Engineer: The target is the TIR-like domain protein ThsB, from the bacterial Thoeris system: MTRKVFFSFHYEPDIQRAHVVRNSWVTKKDREQAGFFDSSVFEAKKRTSDDAIATFLKAGLQGASVTCVLTGAQTAYREWVRYEILQSFKDGRGLINVAIHTISNLKGLKTTAGANPLSLLGGEVKGDTLHFKEHNGSKWVWTSRVKSMPLAGVAYDLGGRSNFTFDQLFPSFEWSSDGGYDNLGTWVEDAAQAAGR

The starting binder is a nanobody: EVKLVESGGGLVQPGGSLRLSCAASGSIDNLEDMGWYRQTPGKQRDLVADIFSDGLIFYGDSVKGRFTISRDNTKNTVYLQMNSLKPEDTAVYYCYGRSIFGNNYWGQGTQVTVSS

Predicted structure:
């Protein structure tokens, strides 16, 4: 099945690495029909308010079956990357993390591994409601931008967990050592199917 | 909807030059990047050049230093200046555009043949 993918990443430091991943997607015949959407749009548009940015991102995400986070050194702490992940969970998209720190930029430079953004986001079940949490570097806090959701609306099997982080539910890969050039399509398809897509 | 129309392909001798153009029409205010990919029979498409609305540019490794992409935002047109052409540059060259909503647009392709 042809999939539309949203690539979520930290534009300024990582766009050159993210372009490598994007290029591997659009050059393959089956994938070019699926299209993709990435957060570089929002950096280029220079939105003026958080509500306007959130509205625009929500609209852009609705067309995608899978959100693929492309993780560099600082990605896990980016507010809008976290929003894209949380909104994707709430909307029942496939979710994967792909570390890209080993992809060289245009000057041939790699960067350091960053934290897995899926490990810094989570949920807690309280009665019939799932509440979202995020780690701010010191402690867990409830998310304010993405509201709680009915537990019955959750697309994923929580495995009986009432308290979890997203890395317990969704896979992570490293572009170079896990063969991302050849395997990204499989990772995306598996993630979409796991989300019932 | 966005329509992309390529022009400028043809036959050229090794060491020669060509200039490709791609004009975008339709809902063009939503394009974030435009560029060129090329394909030889039996192979996947390869990146040639990609230019973003903010001026960021990417080139494929095999063309870096020989090809130059530029974008005229007033005409919604991208150009590919191809210098020092080699037989291995022979391919169908496709114009490419991506909207802010993640839609991909492709031109029909123009043949470039480098042969003595």
């Amino acid at each position: 099945m042809t999939r539309k993918v949203f690539f979520s990443f930290h534009y300024e430091p990582d766009i050159q690495r993210a372009h490598v991943v994007r290029n591997s997607w659009v050059t393959k015949k089956d994938r070019e029909q699926a299209g993709f959407f990435d957060s570089s749009v929002f950096e280029a548009k220079k939105r003026t308010s958080d509500d306007a940015i959130a509205t625009f991102l929500k609209a852009g995400l609705q067309g995608a079956s899978v959100t693929c986070v492309l993780t560099g050194a600082q990605t896990a702490y980016r507010e809008w990357v976290r929003y894209e992940i949380l909104q994707s969970f709430k909307d029942g998209r496939g979710l994967i993390n792909v570390a890209i720190h080993t992809i060289s930029n245009l000057k041939g430079l790699k960067t350091t591994a960053g934290a897995n953004p899926l490990s810094l986001l989570g949920g807690e079940v309280k009665g019939d409601t799932l509440h979202f949490k995020e780690h701010n570097g010191s402690k867990w806090v409830w998310t304010s931008r993405v509201k709680s959701m009915p537990l019955a609306g959750v697309a994923y099997d929580l495995g009986g967990r009432s308290n979890f982080t997203f890395d317990q539910l969704f896979p992570s890969f490293e572009w170079s050592s896990d063969g991302g050039y050849d395997n990204l399509g499989t990772w995306v398809e598996d993630a979409a199917q796991a989300a019932g897509r | 909807e966005v329509k992309l129309v390529e022009s400028g392909g043809g036959l050229v001798q090794p060491g020669g030059s060509l200039r490709l153009s791609c004009a975008a029409s339709g809902s063009i205010d939503n394009l974030e990047d435009m560029g060129w990919y090329r394909q030889t029979p039996g192979k996947q498409r390869d990146l040639v050049a990609d230019i973003f609305s903010d001026g960021l540019i990417f080139y494929g490794d095999s063309v870096k230093g020989r090809f130059t992409i530029s974008r005229d935002n007033t005409k919604n047109t991208v150009y590919l200046q191809m210098n020092s052409l080699k037989p291995e540059d022979t391919a169908v060259y496709y114009c490419y555009g991506r909207s802010i909503f993640g839609n991909n647009y492709w031109g029909q392709g123009t043949q470039v043949t480098v042969s003595s």

Where do they meet?

Analyst: The binder's CDR2 lies against target Y11, I15, Q16 and H19, its framework covers target N23, V26 and T27, and CDR3 runs beside the strand carrying target F36. Numbering is sequential along each chain. All structures and binding effects here are computed, not measured.

Engineer: The first step changes S to T at position 53 in CDR2 and G to R at position 102 in CDR3. What happens?

Analyst: It is disfavored by the calculation, so the starting design remains the reference, our best so far. Binder G102 makes a backbone hydrogen bond with target F36, whereas neither new residue holds a steady contact. The salt bridges from binder D33 and D50 to target R22 also disappear, suggesting a wider shift.

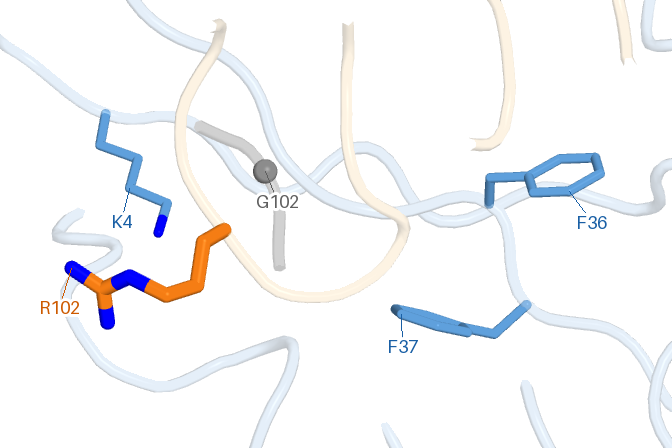
G to R at position 102 near target K4, F36 and F37, with the old residue gray, the new one orange and target residues blue. Only one of the repeated predictions is pictured each time, with dashes for its possible hydrogen bonds; the text counts only contacts that most of the models share.

Engineer: What about R to N at position 98 and N to T at position 103, both in CDR3?

Analyst: Predicted binding is greatly improved, and this becomes the reference. Binder R98 forms a salt bridge with target D38 but also sits close to the positive target R22. Neutral N98 only grazes target R22 and F36, and position 103 makes little contact either way. Relief of charge repulsion is plausible, though neither substitution is isolated.

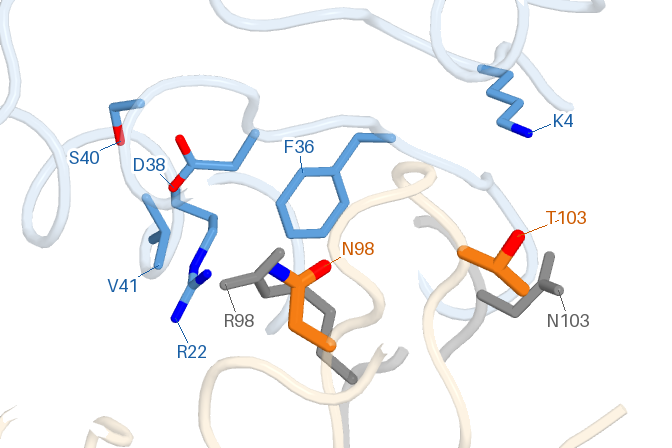
R to N at position 98 and N to T at position 103, near target R22, F36 and D38.

Engineer: And F to Q at position 58 in CDR2, with Y to N at position 96 in CDR3?

Analyst: That scores far below the reference. Binder F58 rests against target Q16, H19 and L106, while Y96 skims target R22 and V26. With both rings replaced, the binder cannot be placed reliably, perhaps because packing is lost.

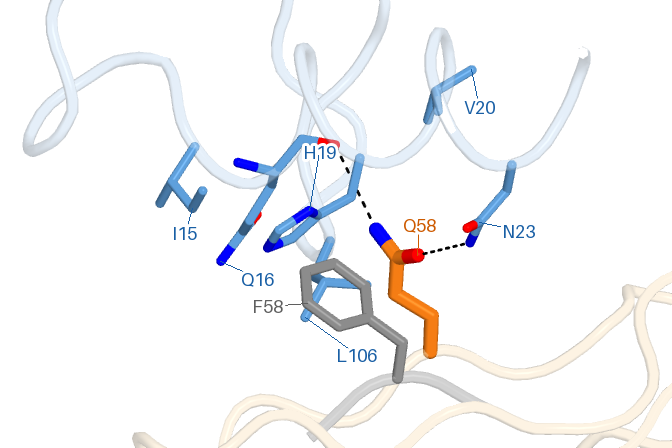
F to Q at position 58, near target Q16, H19 and L106.

Engineer: How about F to N at position 58, with N to V at position 104 in CDR3?

Analyst: The pair is strongly disfavored by the calculation, and no dependable pose emerges. Binder N104 only brushes target V26 and A34 through F36, so losing the F58 ring seems the likelier cause.

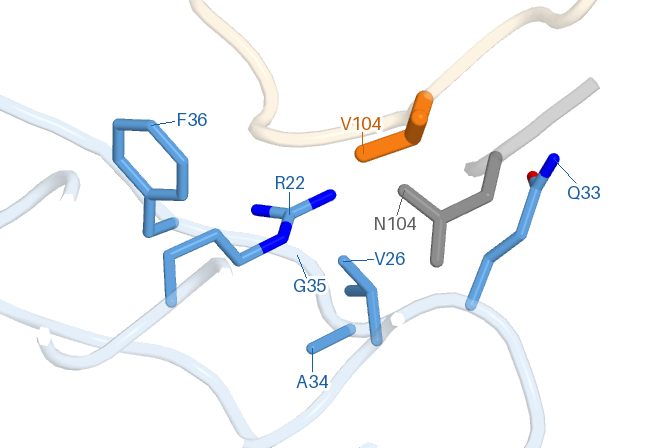
N to V at position 104, near target V26, A34, G35 and F36.

Engineer: Within CDR2, what of F to S at position 52 and F to M at position 58?

Analyst: Predicted binding is sharply reduced, with the placement uncertain. Binder F52 lies against target Y11, I15 and H19. Serine is probably too small to cover that patch, and methionine at 58, although hydrophobic, lacks a flat ring.

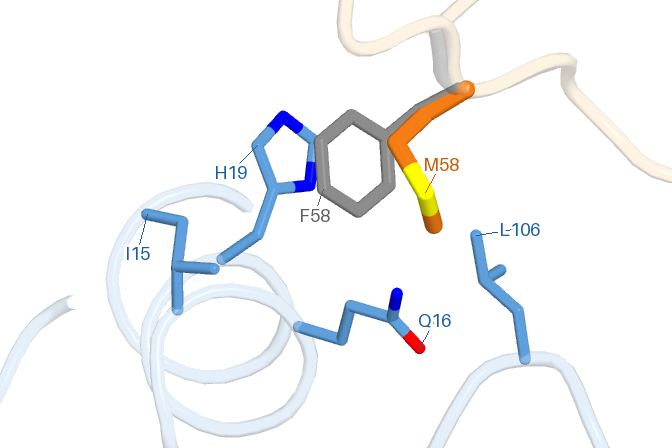
F to M at position 58, overlaid on the reference's pose, near target Q16, H19 and L106.

Engineer: Also in CDR2, D to L at position 50 and F to W at position 52?

Analyst: This is computed to be highly unfavorable, leaving no trustworthy pose. Binder D50 hydrogen-bonds to target H19 and pairs with target R22, and a leucine side chain can do neither. Tryptophan may also crowd the site, but the effects cannot be separated.

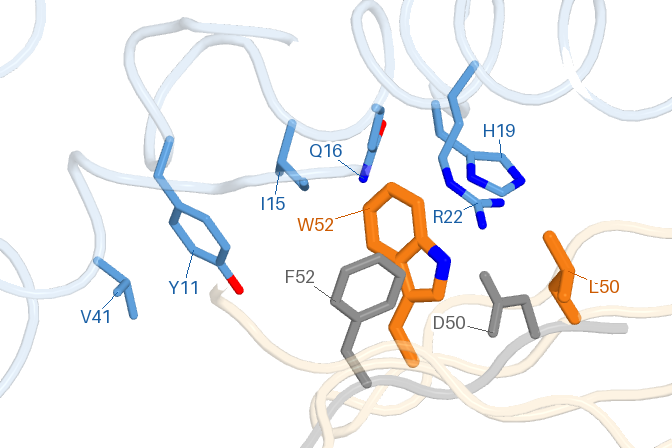
D to L at position 50 and F to W at position 52, near target I15, H19 and R22.

Engineer: What comes of N to Q at position 98 and I to L at position 100 in CDR3?

Analyst: Predicted binding is essentially unchanged, and the reference stays. Binder Q98 hydrogen-bonds to target R22 and Q33, and L100 settles against target F42 and F56, where the old residues made only glancing contact. The contacts do not explain why this brings no gain.

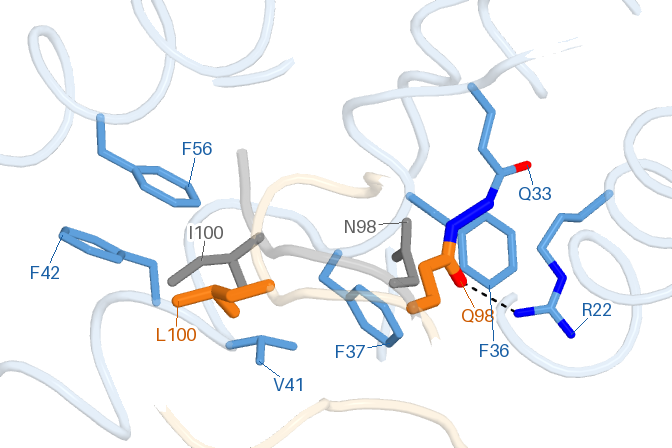
N to Q at position 98 and I to L at position 100, near target R22, Q33, F42 and F56.

Engineer: Take D to S at position 54 in CDR2, N to Q at position 98 and N to G at position 104.

Analyst: Together they are predicted to weaken binding. Binder S54 loses the hydrogen bond that D54 makes to target Y11, while Q98 bonds to target R22 and G104 just reaches target Q33. The lost bond may matter, but this step does not isolate it.

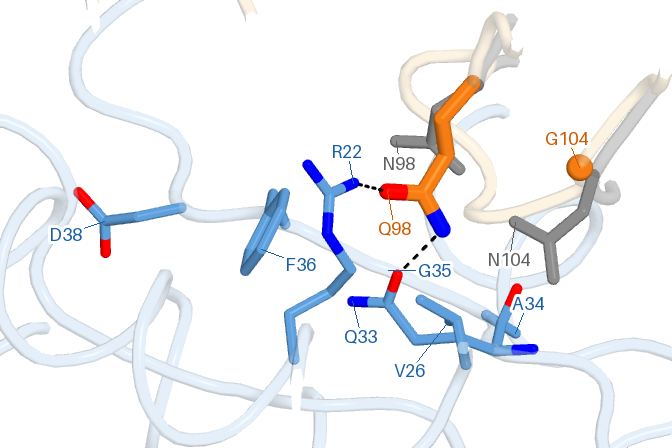
N to Q at position 98 and N to G at position 104, near target R22, V26 and Q33.

Engineer: And E to L at position 32 in CDR1, with F to S at position 52?

Analyst: It scores far below the reference and has no reliable placement. Binder E32 touches target V41 and forms a salt bridge with target K45, which leucine cannot keep. Every step replacing F52 has fared badly, which suggests that ring matters, though it never changes alone.

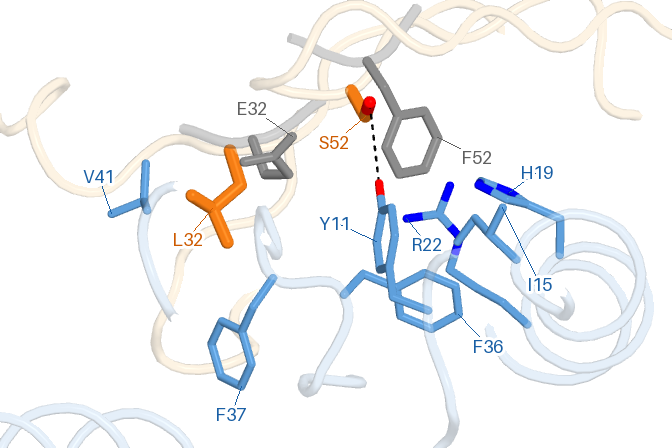
E to L at position 32 and F to S at position 52, near target Y11, I15, H19 and V41.

Engineer: What about E to L at position 32 with I to W at position 100?

Analyst: This pair is favored by the calculation and becomes the reference. Binder L32 trades the salt bridge for packing against target F36. Where I100 hardly engaged, W100 spreads across target F37, F42, K45 and K46 and makes a backbone hydrogen bond with target F36. Burying more nonpolar surface may explain the gain.

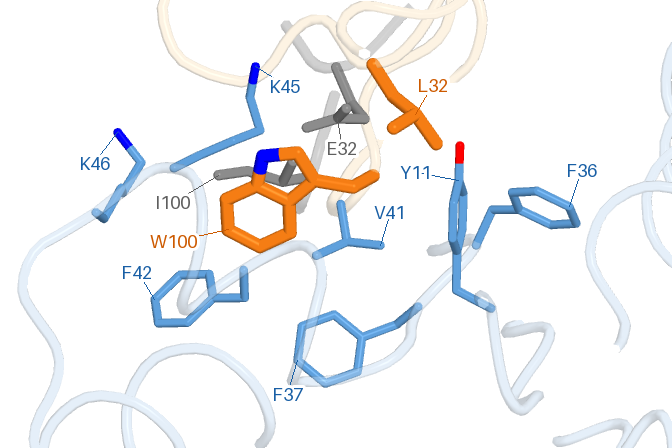
E to L at position 32 and I to W at position 100, near target F36, F37, F42, K45 and K46.

Engineer: Next, N to R at position 30 in CDR1 and N to F at position 98?

Analyst: Predicted binding is reduced. In the new reference, binder N30 hydrogen-bonds to target K46, and N98 leans on target R22 while bonding to target Q33. R30 finds no stable partner, possibly repelled by the lysine. F98 packs along target Q33, G35 and F36 without that hydrogen bond, and binder W100 loses its backbone bond.

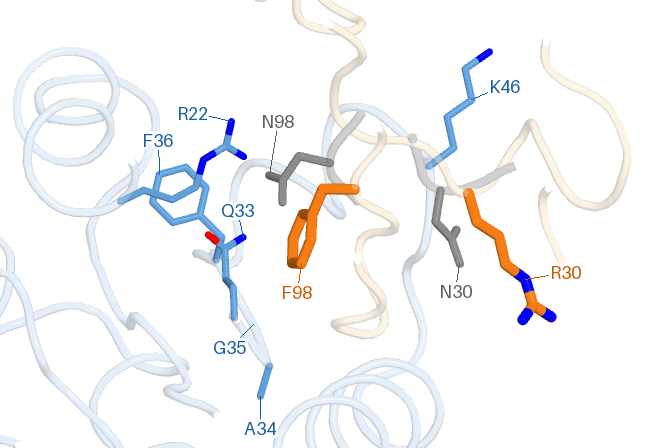
N to R at position 30 and N to F at position 98, near target R22, Q33, F36 and K46.

Engineer: And N to Y at position 30 with N to E at position 98?

Analyst: That is computed to be very unfavorable. Binder E98 gains a salt bridge with target R22, but Y30 loses the bond to target K46, and W100 again gives up its backbone bond and its contact with that lysine. An attractive charge pair apparently cannot offset those losses.

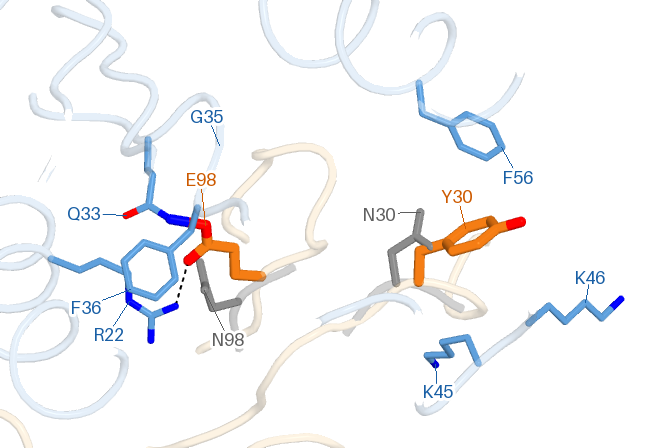
N to Y at position 30 and N to E at position 98, near target R22, Q33 and K46.

Engineer: How about D to F at position 33 in CDR1, N to Q at position 98 and W to L at position 100?

Analyst: They are predicted to weaken binding greatly. Binder F33 still touches target R22 but cannot form aspartate's salt bridge. Q98 keeps the bond to target Q33, while L100 rests only on target V41. Both lost charge pairing and reduced packing probably contribute.

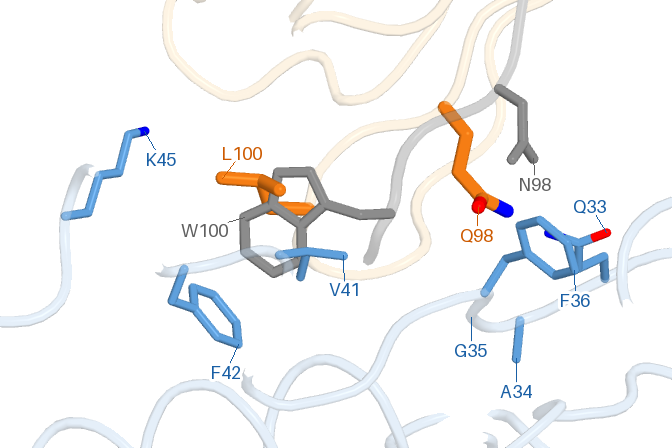
N to Q at position 98 and W to L at position 100, near target Q33, F36, V41 and F42.

Engineer: What of D to S at position 33, W to L at position 100 and T to I at position 103?

Analyst: This scores far below the reference too. Binder S33 scarcely reaches target R22, L100 only grazes target F37, and position 103 stays peripheral. The same salt bridge and tryptophan packing are missing, so their shares remain unresolved.

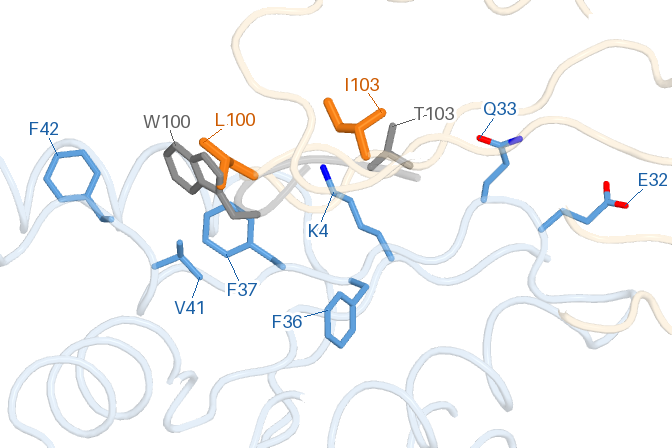
W to L at position 100 and T to I at position 103, near target K4, F36, F37 and F42.

Engineer: Then D to G at position 33, S to D at position 53 and N to R at position 104?

Analyst: The set is heavily disfavored by the calculation, with no credible pose. Glycine cannot pair with target R22, and arginine may not fit where binder N104 now nestles against target V26 and Q33. Binder S53 has only a faint contact with target K45 to lose.

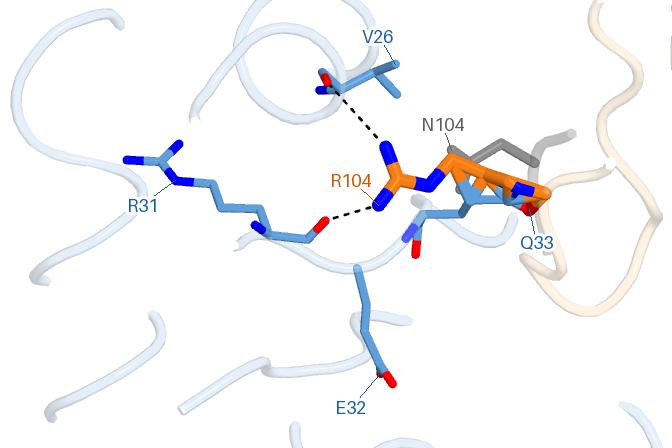
N to R at position 104, near target V26, R31, E32 and Q33.

Engineer: And S to I at position 53, F to I at position 101 in CDR3 and N to G at position 104?

Analyst: Predicted binding is improved, making this the reference. Like F101, binder I101 contacts target F6 and F56, but it exchanges target G60 for F37 and L57 and takes over from W100 the backbone bond to target F36. Binder G104 pairs backbone to backbone with target Q33, and T103 bonds to the backbone of target A34. I53 has no lasting contact. CDR3 may fit the target strand better, though no single substitution can be credited.

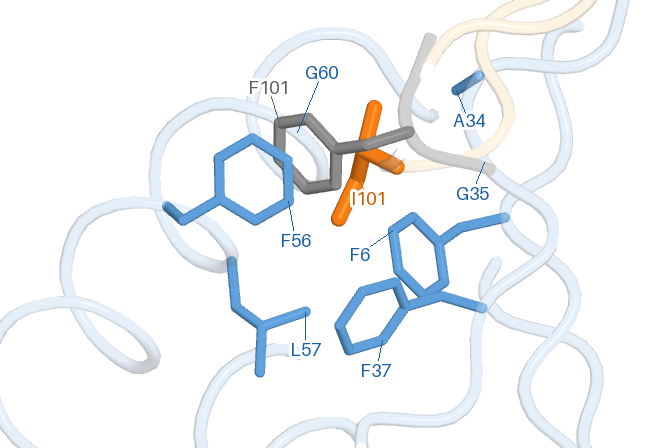
F to I at position 101, near target F6, F37, F56 and L57.

Engineer: Which design is best overall?

Analyst: That one, which scores far above the start and has a confidently predicted interface. It carries L32, I53, N98, W100, I101, T103 and G104: EVKLVESGGGLVQPGGSLRLSCAASGSIDNLLDMGWYRQTPGKQRDLVADIFIDGLIFYGDSVKGRFTISRDNTKNTVYLQMNSLKPEDTAVYYCYGNSWIGTGYWGQGTQVTVSS

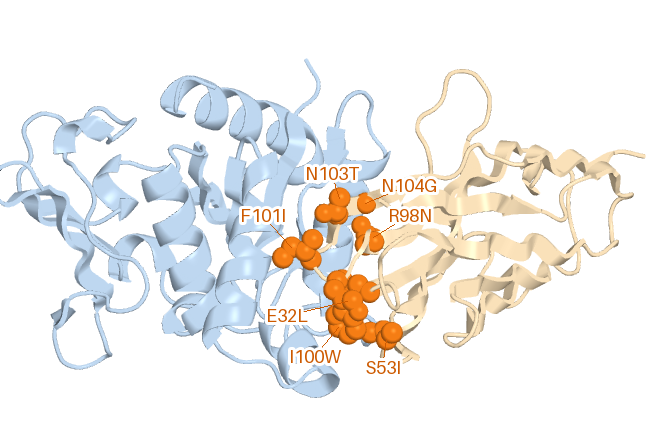
The whole final complex, with the target pale blue, the binder pale orange and side chains that differ from the start as orange spheres.

Engineer: So what does this target want from a binder?

Analyst: The predictions favor aspartates at binder positions 33 and 50 facing target R22, and phenylalanines at 52 and 58 against the helix bearing target I15 and H19. In CDR3 they favor a neutral amide at 98, a large aromatic at 100, a hydrophobic side chain at 101, and a backbone able to pair with target Q33 and F36.

They disfavor designs that remove those acids or the rings at 52, 58 and 100, put arginine at 98, 102 or 104, or place a bulky residue at 30. Since every step combines substitutions, each of these preferences is an inference.